Sequence changes at the interface of a minibinder with Immunity protein 22

The starting design is a 91-residue minibinder that meets its target, Immunity protein 22 from Actinomycetes, with three strands, a long loop and parts of two helices. All structures described here, and the effects of all sequence changes, are computational predictions, not measurements.

Target sequence: MFTVGFFGTYAYEHGSWKTLSEGELPPLAEPFLWIDIHDSDITSVVYAPAGTGSGVAYLGLTPRTYFENPSASDPTDVLQEAAGLAEWWALSRSGDVPAKQAELLAFLAEDEDPNAFEWAESEDVAEIDDGEVFVEVKTRRFLAALDLPVPDGLS

Starting design: GKIENLEVNIYIFLSGEGYAIVVKLINREEDGEEEPRESPRLSLYSEDEEILKELEEEIEEVIEEADSFEELVEKAMELFEKYDEIVEELQ

A model of the two together, with the target as the first chain:
């Protein structure tokens, strides 16, 4: 069975996930976490309260990297967003905040030159983790790192 | 090929007990004023790596021959359907 890329939009609010129309970001009560997955390439994460962060982070690729367009997203500071997300996590959890920040940092996409990563078609078959190929896999792992359930549509 | 500003992303990699191919095609505007056109991200799993290499070769031929991005995407999807049937028949 061949597949096409994954799209999905979800909001975590009041302790549970709800499924939204593609790309919909309605008014949400804080604290919330909103995710949007584009074609298995980009997960956009909007979270509030943002704390130290800006309230926006990405997994996989950033929009400005993916579209080669500075207007597609603001520049990303992954250290800032890891801190903000760890603070968001700590709103309802007890634990080692600096350790959580370091763990979350590993998931976050940096702005990159789109040509900096090439598999090179001349390479033999590579053994690559599915989370580096399909952003929805990385997203499920990211949600686990936040101690959140996975939305039904994402499993 | 005939299509200018075409980004071709083709990957074959180990997946589970076999292999997967992923294809993503993006057609960017020259000055970046509009968002690029993109194909769906297409993937296919097979325990037979050679089938996936044949699919890759046919995709590369269509890239060279297609007259437009829309034609390229249509033909790429047709190739994925064709090879999906081939993989299913070998099970």
């Amino acid at each position: 069975m061949f597949t096409v890329g994954f799209f999905g939009t979800y909001a975590y609010e009041h302790g549970s996930w709800k499924t939204l129309s593609e790309g919909e970001l309605p008014p949400l009560a804080e604290p919330f976490l909103w995710i949007d997955i584009h074609d298995s390439d980009i997960t956009s994460v909007v979270y509030a309260p943002a704390g130290t962060g800006s309230g926006v982070a990405y997994l996989g690729l950033t929009p400005r990297t993916y579209f080669e367009n500075p207007s597609a997203s603001d520049p990303t500071d992954v250290l800032q967003e890891a801190a903000g997300l760890a603070e968001w996590w700590a709103l309802s959890r007890s634990g080692d905040v600096p350790a959580k920040q370091a763990e979350l940092l590993a998931f976050l996409a940096e702005d990159e030159d789109p040509n900096a990563f090439e598999w090179a078609e001349s390479e033999d078959v590579a053994e690559i983790d599915d989370g580096e190929v399909f952003v929805e896999v990385k997203t499920r792992r990211f949600l686990a790192a936040l101690d959140l359930p996975v939305p039904d549509g994402l499993s | 090929g005939k299509i200018e500003n075409l980004e071709v992303n083709i990957y074959i990699f180990l997946s589970g007990e076999g292999y997967a191919i992923v294809v993503k095609l993006i057609n960017r505007e020259e000055d970046g004023e509009e968002e690029p056109r993109e194909s769906p991200r297409l993937s296919l799993y097979s325990e037979d790596e050679e089938i996936l290499k044949e699919l890759e070769e046919e995709i590369e031929e269509v890239i060279e021959e297609a007259d437009s991005f829309e034609e390229l995407v249509e033909k790429a999807m047709e190739l994925f359907e064709k090879y999906d049937e081939i993989v299913e028949e070998l099970q």

The binder's third strand and the loop before it run along the target's N-terminal segment, with backbone hydrogen bonds from Ser43 to target Thr3 and from Arg41 to target Gly5. Binder Leu42, Leu44, Phe80, Glu81 and Asp84 gather around target Phe2. Binder Lys24, Arg28 and Arg41 pair with acidic target residues, while Phe13, Leu14 and Tyr19 lie against the target's stretch from Val125 to Phe134. Each step alters the working design, meaning the best sequence up to that point.

Step 1 makes the change R41Y, which is predicted to impair binding. In the binder's loop, Arg41 forms a salt bridge with target Asp41 and hydrogen bonds to the backbone of target Ser40 and Val133. The variant cannot be placed reliably on the target, but a neutral, rigid ring is probably a poor substitute for a flexible cation at this acidic site. The change is dropped.

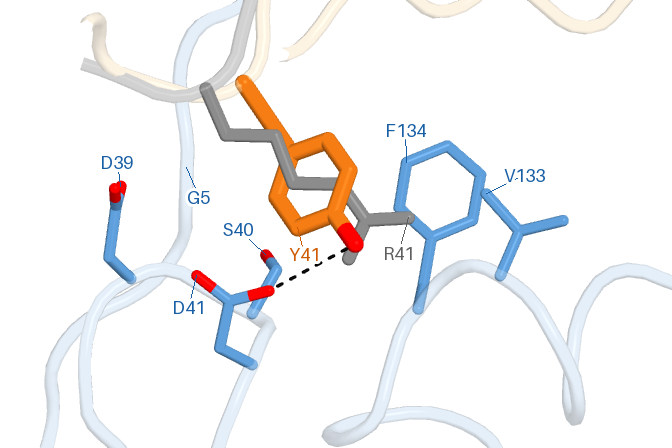
R41Y near target Asp39, Asp41 and Val133, with the old side chain in gray, the new one in orange and target residues in blue. Here and below, any dashes link polar atoms that lie close in one sampled model; only those that persist from model to model count as bonds in the text.

Step 2 tests E38W in the same loop, and predicted affinity is lower. Binder Glu38 lies close to the like charge of target Asp39, yet it hydrogen bonds to target His38 and Tyr66. Tryptophan removes the charge, but adds bulk and cannot accept hydrogen bonds as a carboxylate does. That may explain the result, although the variant's own contacts are uncertain. Glu38 stays.

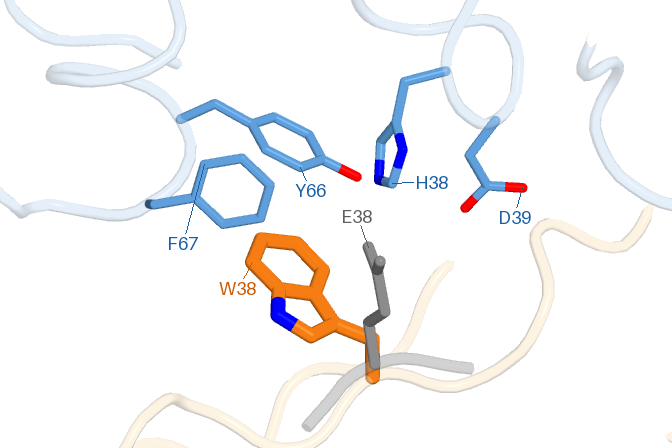
E38W with target His38, Asp39, Tyr66 and Phe67.

Step 3, R41K, is expected to enhance affinity greatly. Lysine keeps arginine's hydrogen bonds to the target backbone and its salt bridge with target Asp41, while its nonpolar contact shifts from target Val133 to Phe134. Read alongside the tyrosine variant, this suggests that the site favors a positive charge on a slim side chain, though so small a difference in contacts hardly explains so large a gain. Lys41 enters the working design.

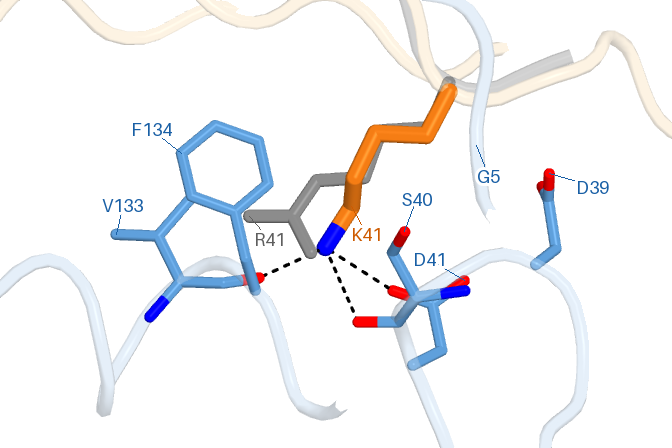
R41K with target Gly5, Asp41, Val133 and Phe134.

Step 4 combines E7I and F13W in the first strand, giving a much poorer predicted binder. Binder Glu7 sits near the like charge of target Glu68, and Phe13 rests against target Ile128, Val133 and Phe134. No dependable arrangement emerges for the variant. The larger indole may crowd that hydrophobic patch, but its effect cannot be separated from that of the isoleucine. Neither is kept.

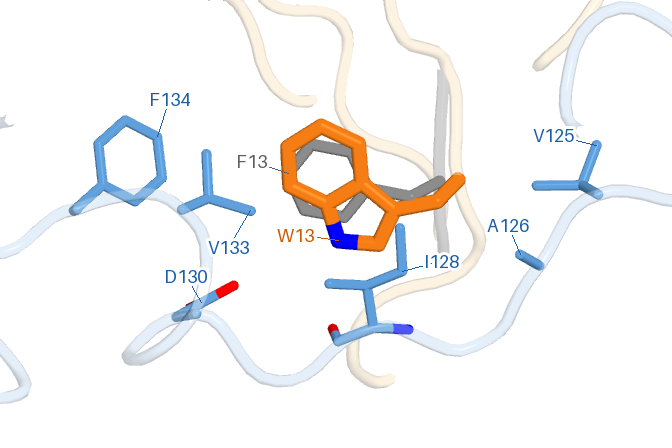
F13W, superimposed on the earlier design's pose, with target Ile128, Asp130, Val133 and Phe134.

Step 5 introduces F80M and D84Y in the second helix, and the variant is predicted to bind far worse. Both original residues contact target Phe2, and Asp84 also touches target Met1 and hydrogen bonds to the Phe2 backbone. Losing the aromatic pairing, the hydrogen bond or both could loosen the hold on the target's N-terminus, but the new contacts are unresolved. Both changes are discarded.

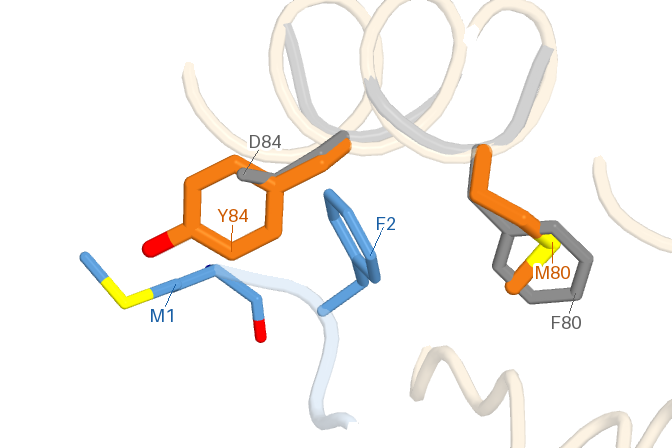
F80M and D84Y, overlaid on the earlier design's pose, with target Met1 and Phe2.

Step 6, I10N with L42N, is expected to reduce affinity sharply. Binder Ile10, in the first strand, only grazes target Glu121, whereas Leu42, in the third, lies against target Phe2. The variant has no clear placement. Small polar side chains may weaken the hydrophobic contact with Phe2 or unsettle the binder's own sheet, and the working design retains both original residues.

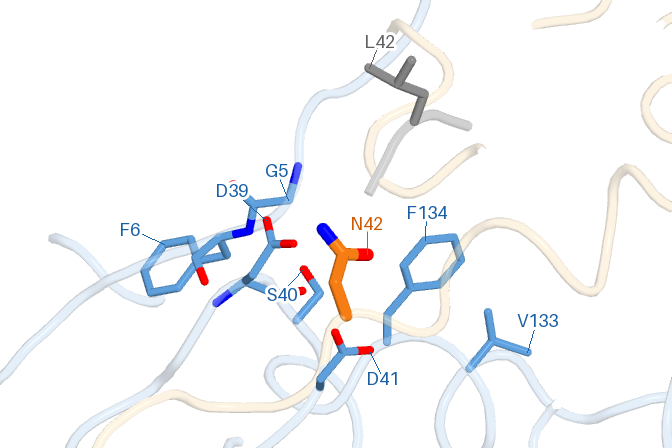
L42N, superimposed on the earlier design's pose, with target Gly5, Phe6, Asp41 and Phe134.

Step 7 makes the loop change P40V, and predicted affinity is much lower. Binder Pro40 sits against target Val4, immediately before Lys41 and its backbone hydrogen bonds. Valine is also nonpolar, so the loss may reflect the backbone constraint that proline supplies, although the modelled complex is too uncertain to show this. Pro40 is retained.

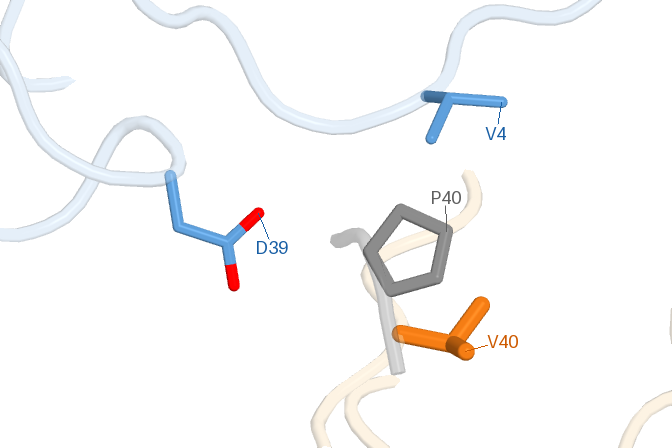
P40V with target Val4 and Asp39.

Step 8, K24E in the second strand, is predicted to impair binding severely. Binder Lys24 forms salt bridges with target Asp39 and Asp41 and a hydrogen bond with target Tyr66. Glutamate makes none of these and puts a negative charge beside Asp41. Farther away, binder Leu14 and Arg28 lose hydrogen bonds to the backbone of target Ala126 and Tyr66, respectively, suggesting that the charge reversal disturbs the wider interface. Lys24 stays.

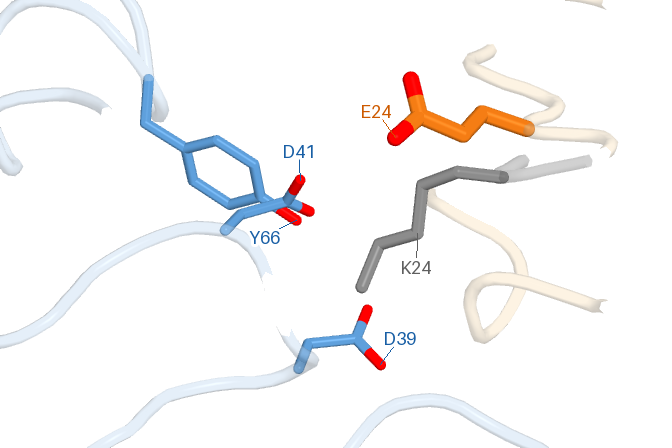
K24E with target Asp39, Asp41 and Tyr66.

Step 9 pairs F80Y with E81Y and yields a far poorer predicted binder. Binder Phe80 and Glu81 both touch target Phe2 from the second helix. With no trustworthy geometry for the variant, the cause is open: a hydroxyl at position 80 may be hard to bury, or an extra ring at 81 may crowd the site. The pair is set aside.

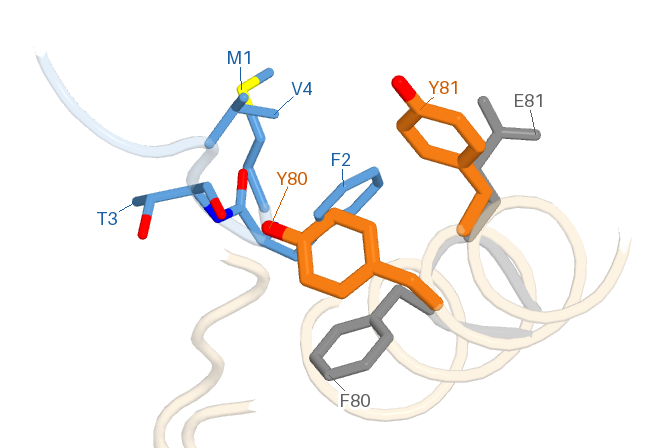
F80Y and E81Y, overlaid on the earlier design's pose, with target Met1, Phe2, Thr3 and Val4.

Step 10 tests E7K, which is predicted to improve binding. Where binder Glu7 faces target Glu68 with a like charge, lysine forms a salt bridge. It also hydrogen bonds to the backbone of target Tyr66 and touches target Phe117. Binder Arg28 moves its hydrogen bond from the backbone of Tyr66 to that of Glu68, and binder Glu49 loses contact with target Val125. Turning repulsion into attraction is the likely benefit, and Lys7 is carried forward.

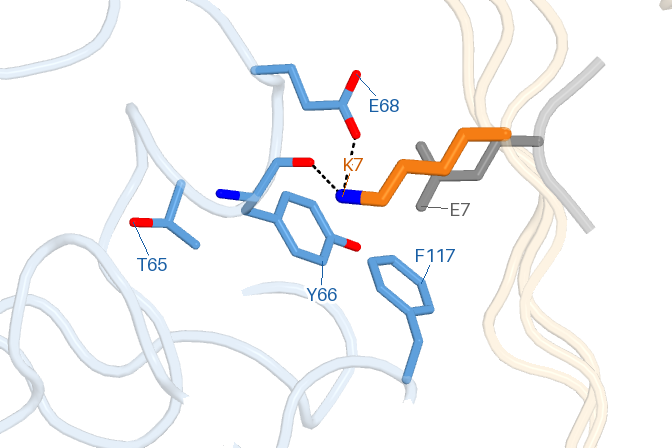
E7K with target Thr65, Tyr66, Glu68 and Phe117.

Step 11 brings in F13Y and Y45R, and predicted affinity is higher. Binder Tyr13 keeps the ring's contacts with target Ile128 and Val133, gives up one with Trp119, and adds a hydrogen bond to target Asp130. In the third strand, Arg45 preserves a backbone hydrogen bond with target Met1 and forms a salt bridge with the same Asp130. Binder Leu14 also gains a backbone hydrogen bond with target Ile128. Engaging Asp130 plausibly accounts for the gain, though neither change can be credited alone. Both join the working design.

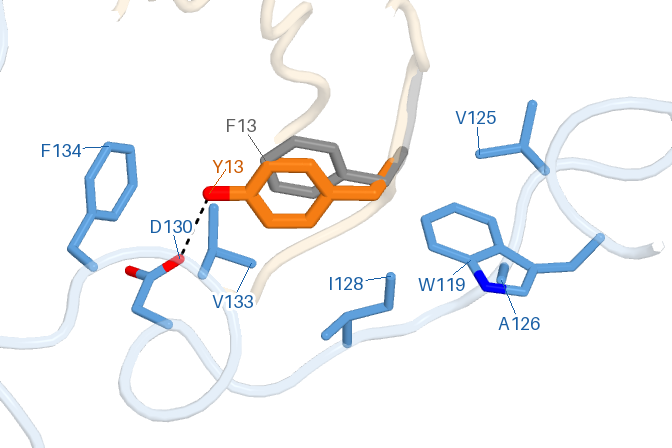
F13Y with target Trp119, Ile128, Asp130 and Val133.

Step 12, K41G with F80T, is expected to reduce affinity greatly. Binder Gly41 keeps the backbone hydrogen bonds to target Gly5 and Asp39, but loses the salt bridge with target Asp41, the hydrogen bond to Val133 and the contact with Phe134. Thr80 still reaches target Phe2. Among other shifts, binder Lys24 gains a salt bridge with Asp41 but loses its hydrogen bond to target Tyr66, and Pro40 parts from target Val4. The missing lysine side chain is a plausible cause, although the smaller residue at 80 may contribute. Neither change is adopted.

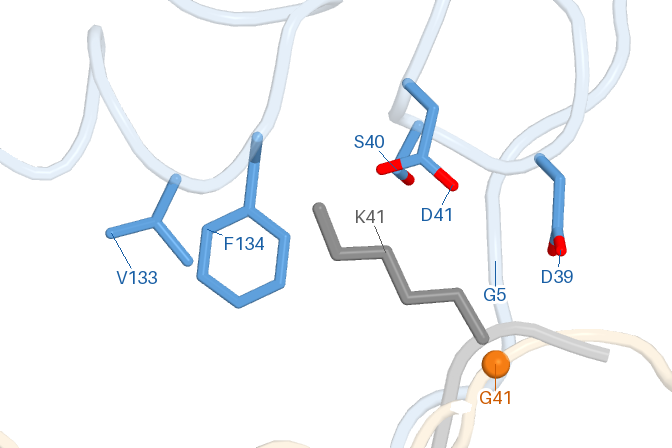
K41G with target Gly5, Asp39, Asp41, Val133 and Phe134.

Step 13 makes the change E81V, leaving predicted affinity about the same. Valine touches target Phe2 as glutamate does, which suggests that this contact does not depend on the charge. The working design keeps Glu81.

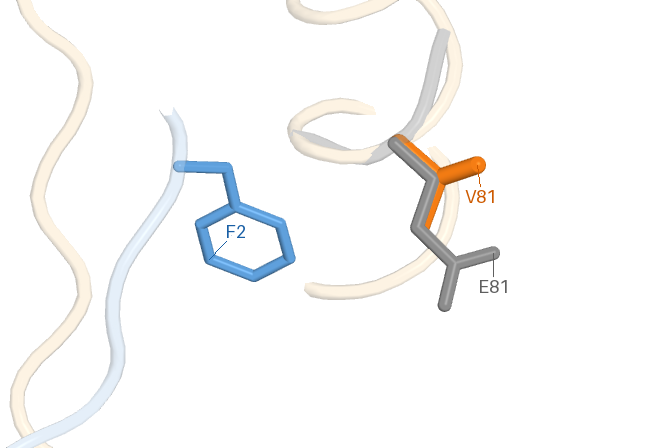
E81V with target Phe2.

Step 14 combines P36V and E49D, and the result is predicted to bind much worse. Binder Pro36, in the loop, rests against target Phe67, and Glu49, in the first helix, against target Val125. The variant's position on the target is uncertain. Valine may alter the loop's shape, while aspartate is shorter than glutamate and less suited to a helix, so either could be responsible. Both are dropped.

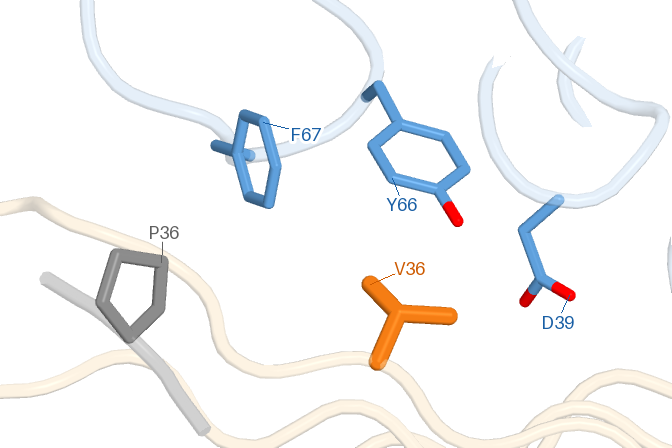
P36V, superimposed on the earlier design's pose, with target Asp39, Tyr66 and Phe67.

Step 15, N9G in the first strand, has no clear effect on predicted binding. Binder Asn9 has no consistent target partner, and glycine only brushes target Trp119, so the position appears peripheral. Asn9 is retained.

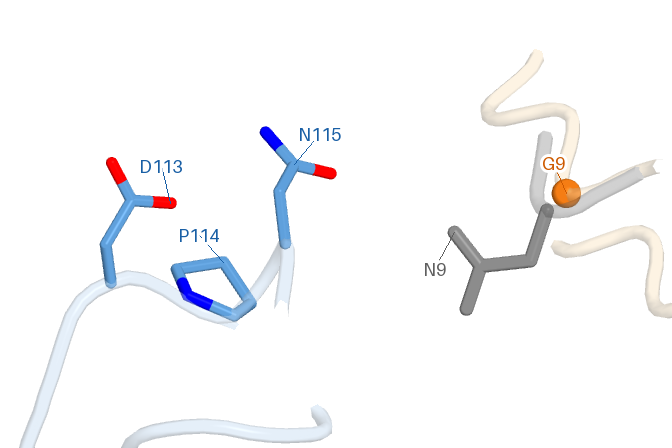
N9G with target Asp113, Pro114 and Asn115.

The best design overall is the one from step 11, carrying E7K, F13Y, R41K and Y45R. It is a far better predicted binder than the starting design, and its interface is modelled with confidence.

Final design: GKIENLKVNIYIYLSGEGYAIVVKLINREEDGEEEPRESPKLSLRSEDEEILKELEEEIEEVIEEADSFEELVEKAMELFEKYDEIVEELQ

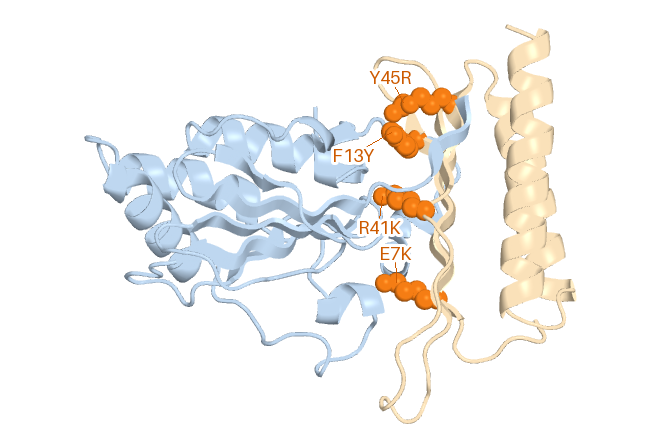
The final complex, with the target in pale blue, the binder in pale orange and side chains that differ from the start as orange spheres.

The predictions favor a binder that meets this target's acidic residues with positive side chains: Lys7 and Arg28 at target Glu68, Lys24 at Asp39, and Lys41 at Asp41, where lysine is preferred to arginine or tyrosine. They also favor the pair Tyr13 and Arg45 at target Asp130, with the tyrosine ring against Ile128 and Val133. Backbone hydrogen bonds from binder positions 14, 41, 43 and 45 align the chains, while Leu42, Leu44 and Phe80 give target Phe2 a hydrophobic seat.

The predictions argue against a negative charge at binder position 24, tryptophan in place of the hydrogen-bonding Glu38, and valine in place of Pro40. Paired changes suggest, less specifically, caution with tryptophan at 13, with replacing Pro36, and with polar or bulky substitutions around target Phe2. Glycine at binder position 9 and valine at 81 appear tolerated but bring no predicted gain.